# Substitutions in a minibinder against RidA

The target is the enamine deaminase RidA from Burkholderiales.

Target sequence: MRDAIIPIGMEHFHTHYHFAPAVRAGGLLFLSGQLGIGSDLTLADGIAAQIDLALHNLGQVLEAAGRSYADVVEINSFHVGPLGEHMPLFVEALARFFTAPYPAWTSVEVAGLALPGAQVEIKATALA

Starting binder: MERERKRIKKVYLDEETLEEIKKRGAANVKVYAEFDDGDEVEVNVFLYLANGKLRARHSKYRDSSVDELPILRR

In silico complex, binder last:
Amino acid sequence: MRDAIIPIGMEHFHTHYHFAPAVRAGGLLFLSGQLGIGSDLTLADGIAAQIDLALHNLGQVLEAAGRSYADVVEINSFHVGPLGEHMPLFVEALARFFTAPYPAWTSVEVAGLALPGAQVEIKATALA
Amino acid sequence: MERERKRIKKVYLDEETLEEIKKRGAANVKVYAEFDDGDEVEVNVFLYLANGKLRARHSKYRDSSVDELPILRR
């Protein structure tokens, strides 16, 4: 059995772009990657704000599923721009949004993301 | 048919929150906010800069650019 999780204000991802913000299946919650955007797809100014907004958006999906950051077991972050400049900001943001035990984490530098100007995307898997 | 959600028009900020926004471009804070229907309530919001303008994001309310006001006007 699987359920799509569609928070209020994220319906357009499902109805128009044909993906769910998260899918609950097999005891896990698979979250779609989040960008540092508002609901109108406007990007936050700069990498620090984009990281924080992406993590905030992830939290909204978790909340809609009845979960929190503490239920996240793995994250993958994808960065456009020098990873050495993003990493201190990202590490500091993890401390603000998560508590120990922290999720597993892989971070990579990529050539681009689905929205032009996006500098970070965060994909997570959580307990269902 | 999508339901029209009310939106935040004004937020009342203290100096500490303004400095955080200047430094990081964002802040996740509890503030008093004025909505487009005239309600004023305390809400947890994510504030961020986009194209140099302050915006508010919330799970229940519409995203929007907001006017910032000093907390002394509460």

All structures and binding effects described here are predicted, and none has been measured.

## Arg24 to Gln, Gly25 to Ala, Tyr48 to Met, Arg57 to Trp

Could these binder substitutions weaken the interaction with the target? Yes, the mutant is predicted to bind far worse than the starting design, with no reliable placement on the target.

In the starting binder, helical Arg24 forms salt bridges with target Asp52 and Glu92, which neutral Gln cannot make. On the binder's strands, Tyr48 rests against target Ala44 and Leu53, while Arg57 lies along target Gly38, Ser39 and His56 and hydrogen-bonds to Asn57. Gly25 only grazes the target. With all four changed, the cause cannot be singled out.

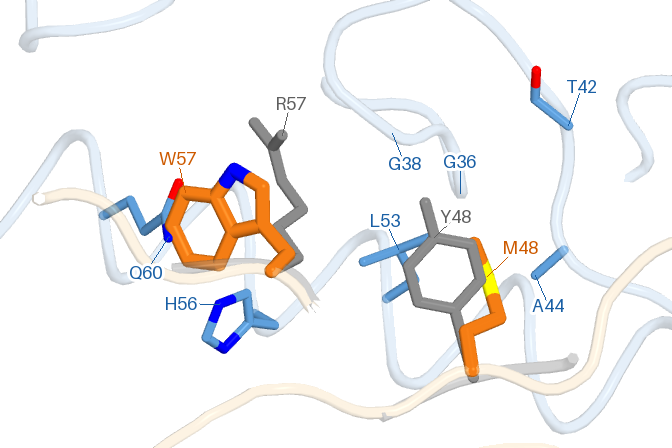
Arg57 to Trp and Tyr48 to Met, overlaid on the earlier pose near target Ala44, Leu53 and His56, with old side chains gray, new ones orange and target residues blue. Only one of the repeated predictions is pictured each time, with dashes for its possible hydrogen bonds; the text goes by what most predictions agree on, which may be fewer bonds.

## Arg5 to Tyr, Leu49 to Phe, Arg55 to Phe

Do these aromatic substitutions reduce predicted binding? Yes, it falls below that of the starting design.

Tyr5 still touches target Ile8, and Phe49 keeps the backbone hydrogen bond to target Asp45. Phe55, however, gives up arginine's salt bridge with target Asp40 and finds no replacement, a plausible cause. Binder Tyr48 also loses touch with target Ala44.

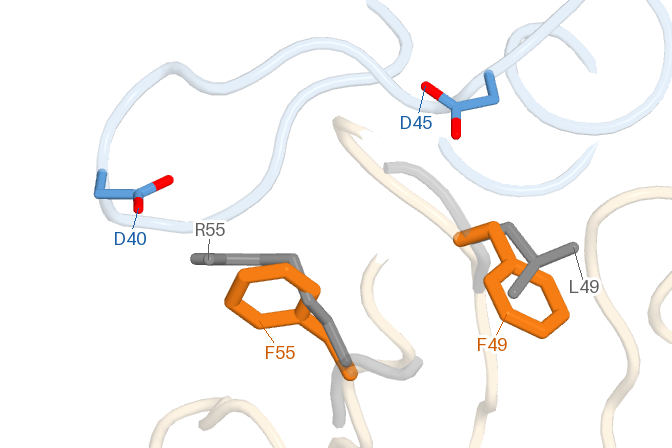
Leu49 to Phe and Arg55 to Phe, with target Asp40 and Asp45.

## Arg24 to His, Tyr48 to His, Ala50 to Thr, Asp63 to Asn

Should this set go into affinity maturation? No; it is predicted to undermine binding severely, leaving no dependable complex.

His24 is shorter than arginine and mostly uncharged, so it probably cannot maintain the salt bridges. Binder Asp63 hydrogen-bonds to target Ser39, and Asn would do so without the charge. His48 offers a smaller ring, while Thr50 enlarges a residue at the interface's fringe.

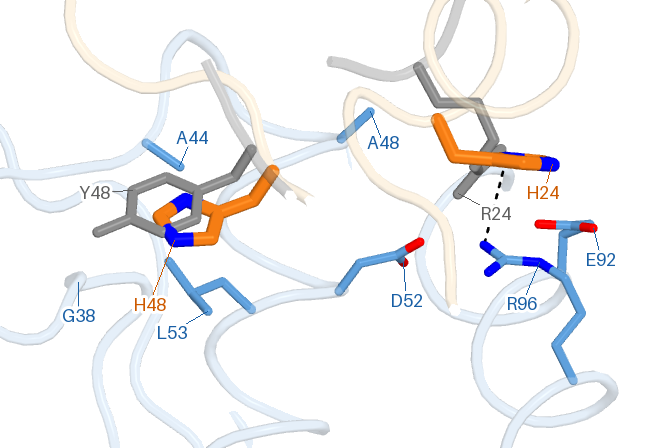
Arg24 to His and Tyr48 to His, with target Ala44, Asp52, Leu53 and Glu92.

## Ala26 to Ser, Asn51 to Lys, Arg57 to Gln, His58 to Tyr

Could this mutant interact more weakly? Unlikely; predicted binding stays similar, and the starting design remains the best so far.

Ser26 exchanges contact with target Ala49 for a hydrogen bond to Asp52. Lys51 keeps the backbone bond to target Asp45 and reaches Thr42. Gln57 replaces arginine's wider contacts with a hydrogen bond to target His56, and Tyr58 makes no lasting contact. Gains and losses may cancel, but position 57 evidently can do without arginine.

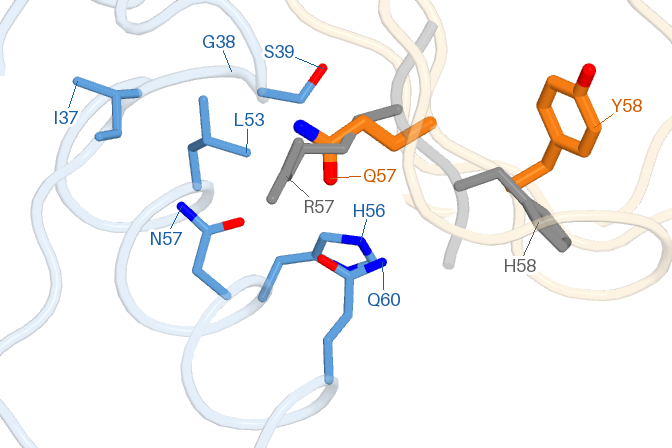
Arg57 to Gln and His58 to Tyr, with target His56, Asn57 and Gln60.

## Arg24 to Lys, Tyr48 to Asn, Gly52 to Glu, Asp63 to Glu

Does this combination reduce binding? Yes, sharply in the prediction, which yields no trustworthy arrangement.

Lys24 keeps the charge but lacks arginine's forked tip, and Asn48 removes the ring beside target Leu53. Binder Gly52 hydrogen-bonds through its backbone to target Asp45, so Glu there could strain the loop or repel that acid. Glu63 simply lengthens an acidic side chain.

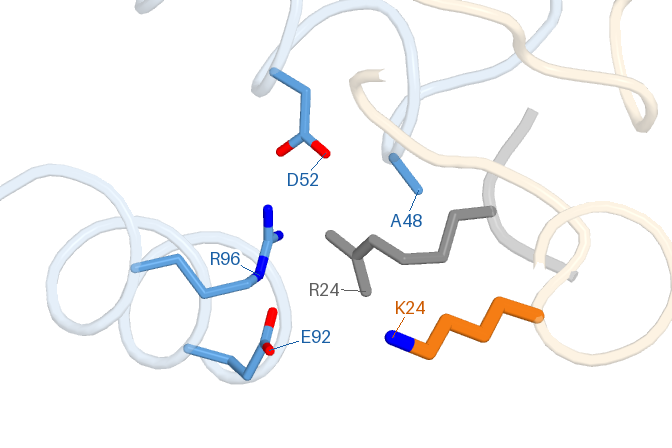
Arg24 to Lys, overlaid on the earlier pose near target Asp52, Glu92 and Arg96.

## Arg24 to Ser, Ala26 to Ile, Tyr48 to Met, Arg57 to Ser

Are these substitutions worth taking into affinity maturation? No; modelled binding is far poorer, and the binder's position becomes uncertain.

Both serines are probably too short to reach the arginines' partners, and Met48 lacks tyrosine's flat face. Branched Ile26 may crowd target Ala49, where a binder alanine fits before.

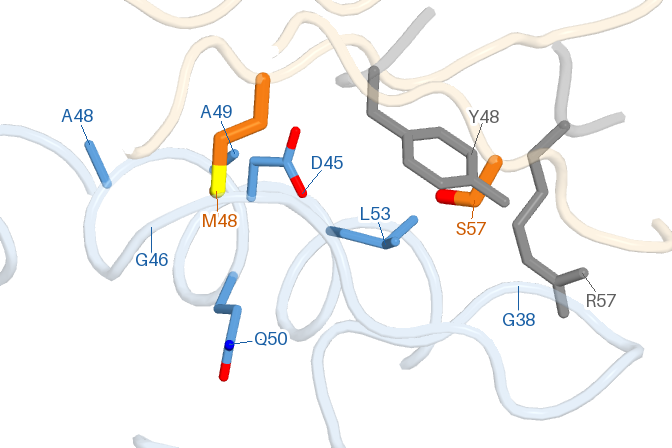
Arg57 to Ser and Tyr48 to Met, overlaid on the earlier pose near target Gly38, Ala49 and Leu53.

## Ala50 to Val, Arg55 to Tyr, Arg57 to Glu, Ser59 to Arg

Could these changes weaken the interaction? Yes, a large loss is expected, with no convincing binding mode.

Tyr55 cannot form the salt bridge to target Asp40, and Glu57 reverses a charge on the same strand, perhaps unfavorably near this acidic target loop. Val50 adds bulk, as does Arg59 where serine touches target Gln60.

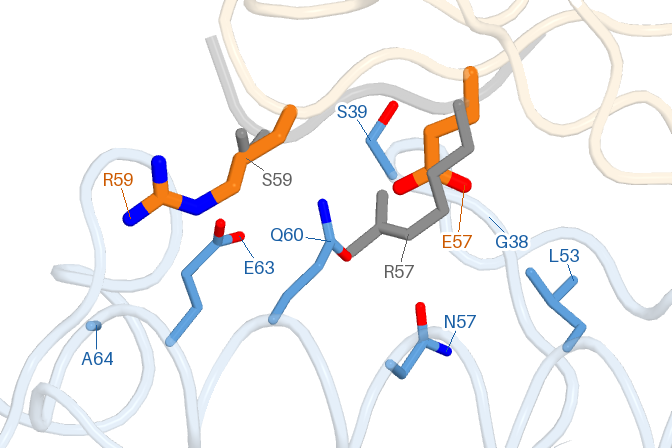
Arg57 to Glu and Ser59 to Arg, with target Ser39, Asn57 and Gln60.

## Leu49 to Ile, Asn51 to Lys, Asp63 to Glu, Arg74 to Gln

Does this mutant lose binding? No, predicted binding increases, and all four substitutions carry forward in the best design so far.

Glu63 keeps its hydrogen bonds to target Ser39 and, being longer, also touches Gly38. Ile49 and Lys51 preserve the backbone bonds to target Asp45, with Lys51 adding contact with Thr42. Binder Arg24 now leans against target Arg96, while position 74 stays off the interface. Lys51 and Glu63 have each appeared in mutants that bring no gain, so the credit belongs to the set.

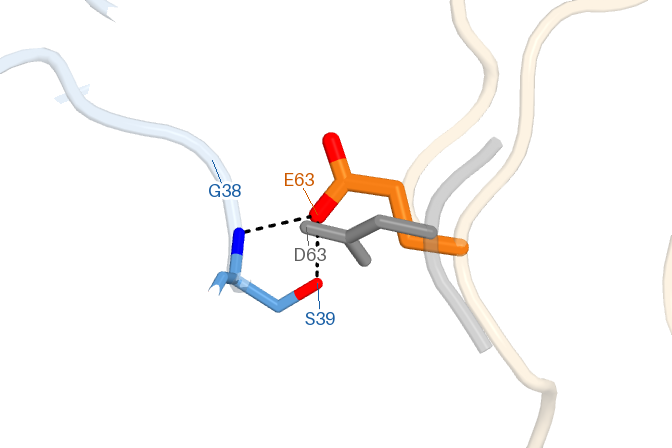
Asp63 to Glu, with target Gly38 and Ser39.

## Arg5 to Asn, Val29 to Ala, Tyr48 to His, Glu63 to Asp

Should affinity maturation include these substitutions? No; they seem to lower predicted binding relative to the best design so far.

Asp63 still hydrogen-bonds to target Ser39 but loses its backbone and the contact with Gly38, suggesting that reach matters. His48 retains tyrosine's partners, target Ala44 and Leu53, though with a more polar ring. Asn5 and Ala29 make no steady contact, and binder Arg57 slips off target His56.

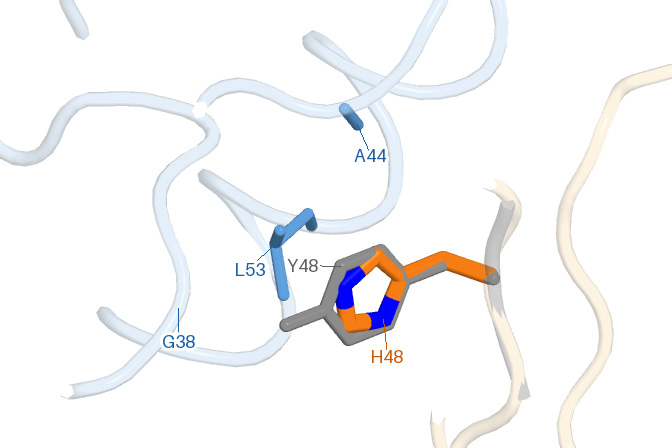
Tyr48 to His, with target Gly38, Ala44 and Leu53.

## Arg5 to Trp, Tyr48 to Leu, Arg57 to Tyr, His58 to Ser

Might this set weaken the interaction? Yes, it likely weakens it greatly, and no credible complex emerges.

In the best design so far, Arg57 touches target His56 and hydrogen-bonds to Asn57 and Gln60, an arrangement a rigid tyrosine may not match. Leu48 stays hydrophobic but loses the ring. Binder positions 5 and 58 only brush the target, making them less obvious causes.

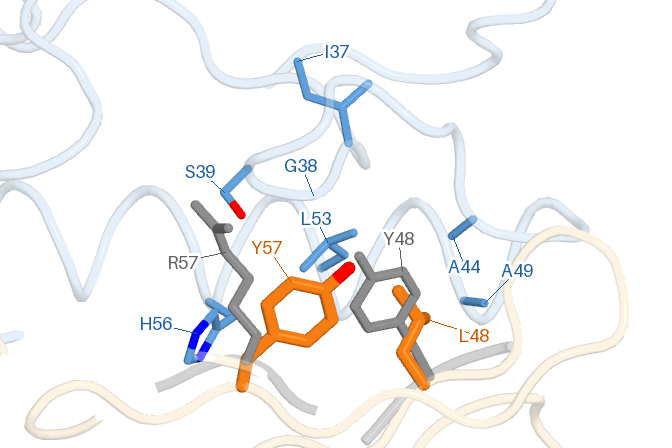
Arg57 to Tyr and Tyr48 to Leu, with target Ala44, Leu53 and His56.

## Arg24 to Gln, Arg57 to Gln, Glu63 to Gln

Do these glutamines reduce binding? Yes, predicted binding drops steeply, and the mutant has no well-defined position.

Gln57 is tolerated in an earlier mutant, so suspicion falls on the other two. Gln24 forfeits the salt bridge to target Asp52, and neutral Gln63 may accept hydrogen bonds from target Ser39 less well.

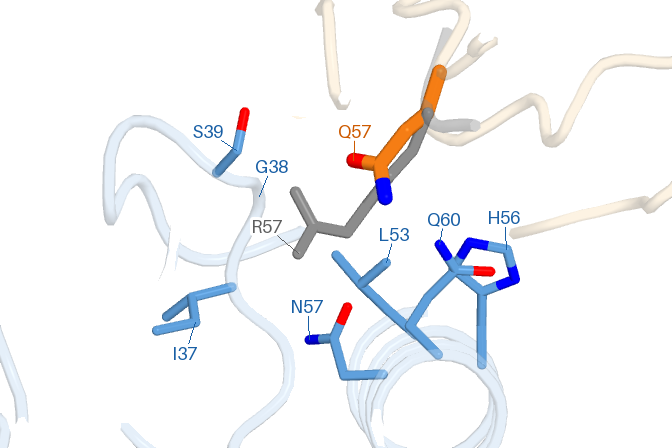
Arg57 to Gln, with target His56, Asn57 and Gln60.

## Arg24 to Asn, Tyr48 to Met, Arg57 to Gln, Glu63 to Met

Does this mutant belong in affinity maturation? No; it is computed to bind far worse, without a reliable fit.

Besides the previously tolerated Gln57, it alters widely separated contacts. Asn24 has no charge for target Asp52, Met48 has no ring for Leu53, and Met63 is a poor hydrogen-bond partner for Ser39.

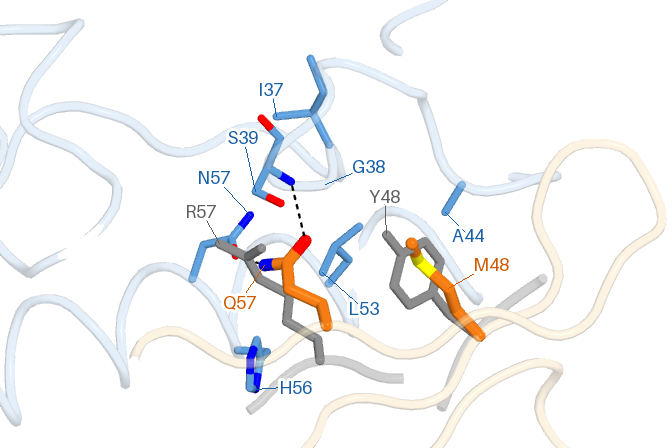
Arg57 to Gln and Tyr48 to Met, with target Ala44, Leu53 and His56.

## Gly52 to Gln, Arg55 to Gln, Glu63 to Lys

Could these substitutions loosen the complex? Yes, the prediction is much weaker binding and an unresolved placement.

All three face the target loop spanning Gly38 to Asp45. Gln55 loses the salt bridge, Lys63 replaces a hydrogen-bond acceptor with a donor, and Gln52 may distort the binder's loop. Keeping Arg24, Tyr48 and Arg57 is apparently not enough.

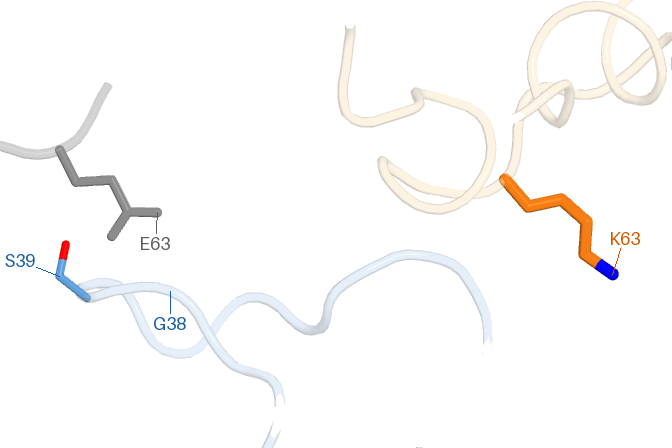
Glu63 to Lys, overlaid on the earlier pose near target Gly38 and Ser39.

## Arg5 to Gln, Arg24 to Leu, Ala26 to Asn, Arg57 to Glu

Is binding reduced in this mutant? Yes, heavily according to the prediction, which cannot place it with confidence.

Leu24 offers a nonpolar side chain to the charged target Asp52, while Asn26 brings a larger, polar group to target Ala49. Glu57 again reverses a charge. Arg5 has little contact to lose.

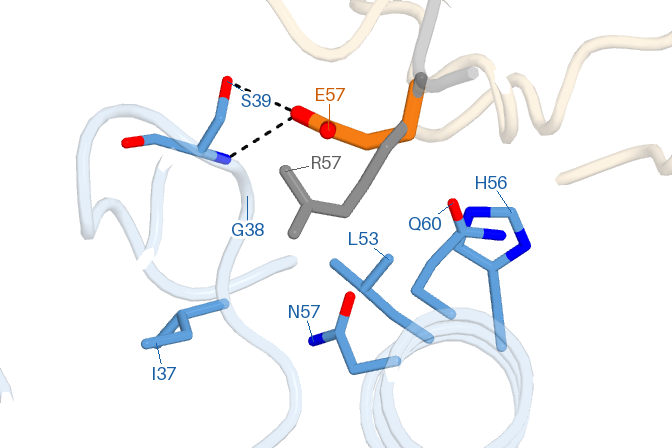
Arg57 to Glu, with target Ser39, His56 and Asn57.

## Arg24 to His, Arg57 to Leu, Glu63 to Phe

Should these go forward to affinity maturation? No; predicted binding deteriorates badly, and no clear binding mode remains.

His24 probably loses the salt bridge, and Phe63 cannot hydrogen-bond to target Ser39 through its side chain. Leu57 gives up polar contacts too, but in this company says little about hydrophobic residues there.

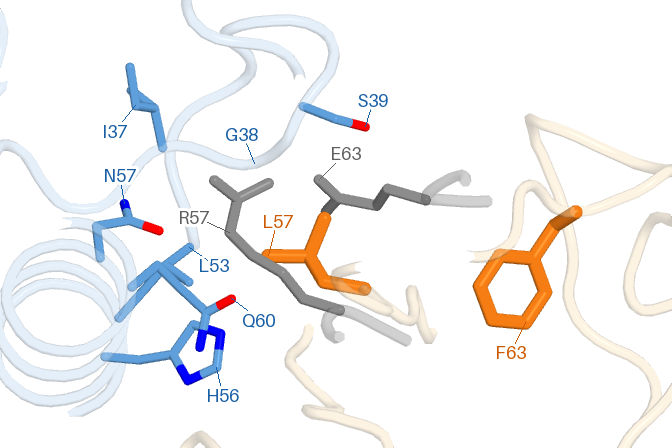
Arg57 to Leu and Glu63 to Phe, with target Gly38, Ser39 and Asn57.

## Ala26 to Leu, Ile49 to Val, Arg55 to Leu

Could these aliphatic substitutions weaken the interaction? Yes, a major loss is predicted, with the complex left in doubt.

Leu55 removes the charge paired with target Asp40, and Leu26 may be too large beside target Ala49. Val49 looks milder, since that position hydrogen-bonds through its backbone.

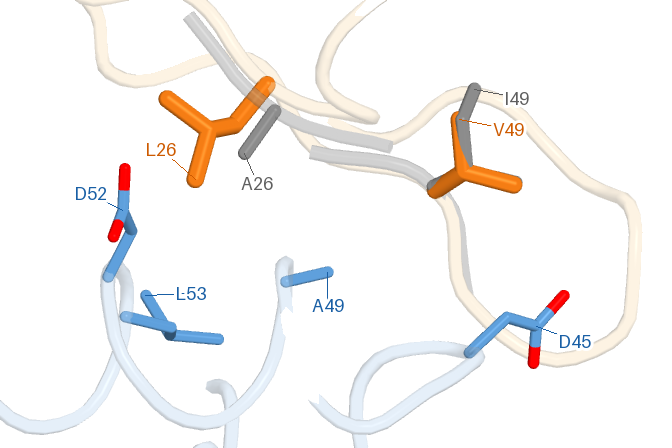
Ile49 to Val and Ala26 to Leu, with target Asp45, Ala49 and Asp52.

## Phe46 to Asn, Ile49 to Val, Ser59 to Thr, Glu63 to Trp

Does this set reduce binding? Yes, it is expected to bind far worse and finds no dependable orientation.

Binder Phe46 covers Asp52, Leu53 and His56 on a target helix, a surface that small, polar Asn probably leaves exposed. Trp63 removes the carboxylate facing target Ser39. Val49 and Thr59 are conservative, though binder Ser59 does hydrogen-bond to the target's own Glu63.

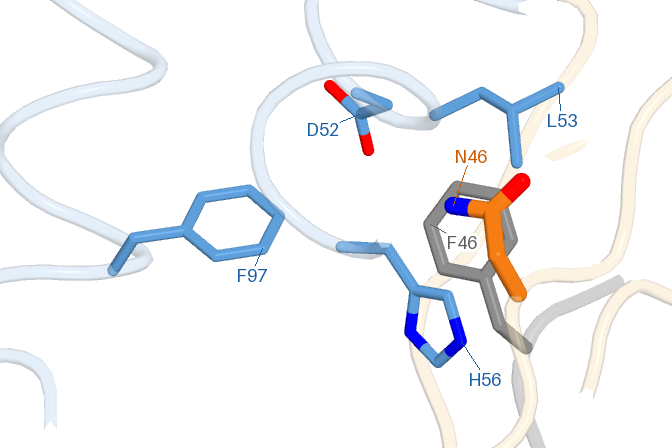
Phe46 to Asn, with target Asp52, Leu53, His56 and Phe97.

## Asp14 to Ser, Val29 to Ala, Arg57 to Met

Should these substitutions enter affinity maturation? Yes; they seem to boost predicted binding, and all three carry forward in the best design so far.

Met57 trades arginine's hydrogen bonds for contact with target Gly38 and Leu53, suggesting that a flexible nonpolar chain suits this spot. On the binder's helix, Glu20 and Lys23 gain salt bridges to target Arg96 and Glu92, respectively. Ser14 and Ala29 do not touch the target steadily but could act indirectly, so Met57 cannot take sole credit.

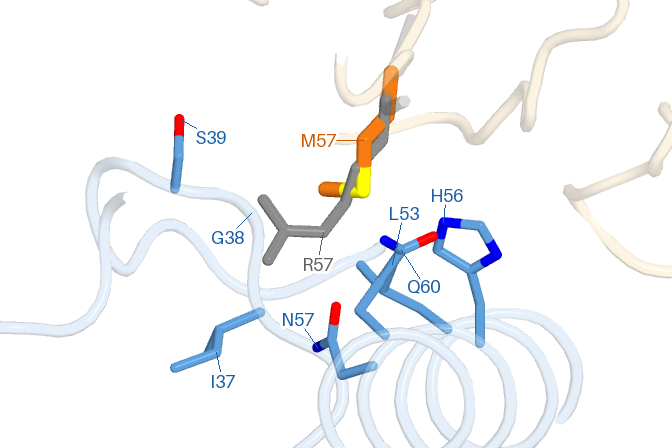
Arg57 to Met, with target Gly38, Leu53 and His56.

## Glu20 to Gly, Lys23 to Arg, Arg24 to Glu, Asn28 to Gln

Could these changes weaken the interaction? Yes, predicted binding falls far below that of the best design so far.

Gly20 and Arg23 lose the salt bridges to target Arg96 and Glu92. Glu24 loses arginine's bridges and places a negative charge near target Asp52, probably causing repulsion. Gln28, like Asn28, is marginal to the interface.

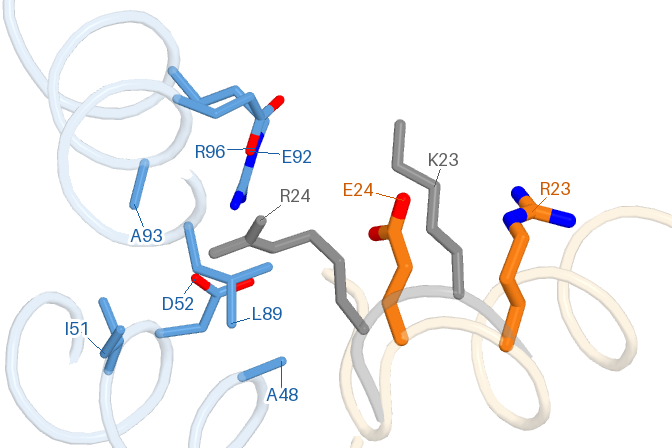
Arg24 to Glu and Lys23 to Arg, with target Asp52, Glu92 and Arg96.

## What this target favors

The overall best design combines Asp14 to Ser, Val29 to Ala, Leu49 to Ile, Asn51 to Lys, Arg57 to Met, Asp63 to Glu and Arg74 to Gln. It has a confidently modelled interface and is predicted to bind far better than the start.

Final binder: MERERKRIKKVYLSEETLEEIKKRGAANAKVYAEFDDGDEVEVNVFLYIAKGKLRAMHSKYRESSVDELPILRQ

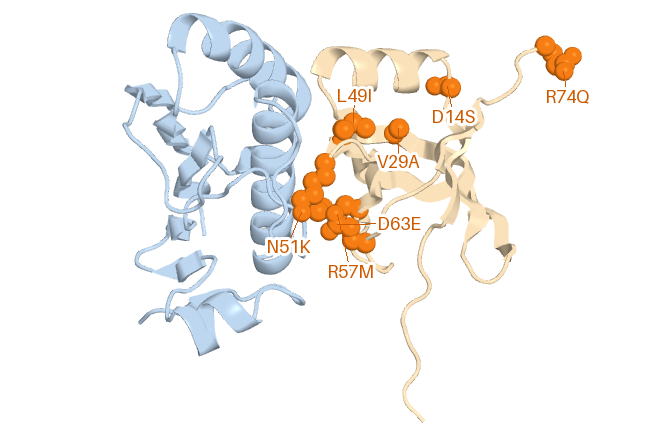
The final complex, with the target pale blue, the binder pale orange and side chains that differ from the start as orange spheres.

The predictions favor complementary charges on the binder's helix: Arg24 for target Asp52 and Glu92, supported by Glu20 and Lys23. Around target Leu53 they favor aromatic Phe46 and Tyr48 with flexible Met57, and beside target Ala49 a small residue at binder position 26. Along the target loop, they favor backbone hydrogen bonds from binder Ile49, Lys51 and Gly52 to Asp45, positive Arg55 for Asp40, and a long acid, Glu63, for Ser39.

They disfavor replacing Arg24, Phe46, Tyr48, Gly52 or Arg55, adding bulk at position 26, and removing the acid at 63. Every mutant with such a change is predicted to bind worse, though each carries several substitutions, so these preferences remain inferences.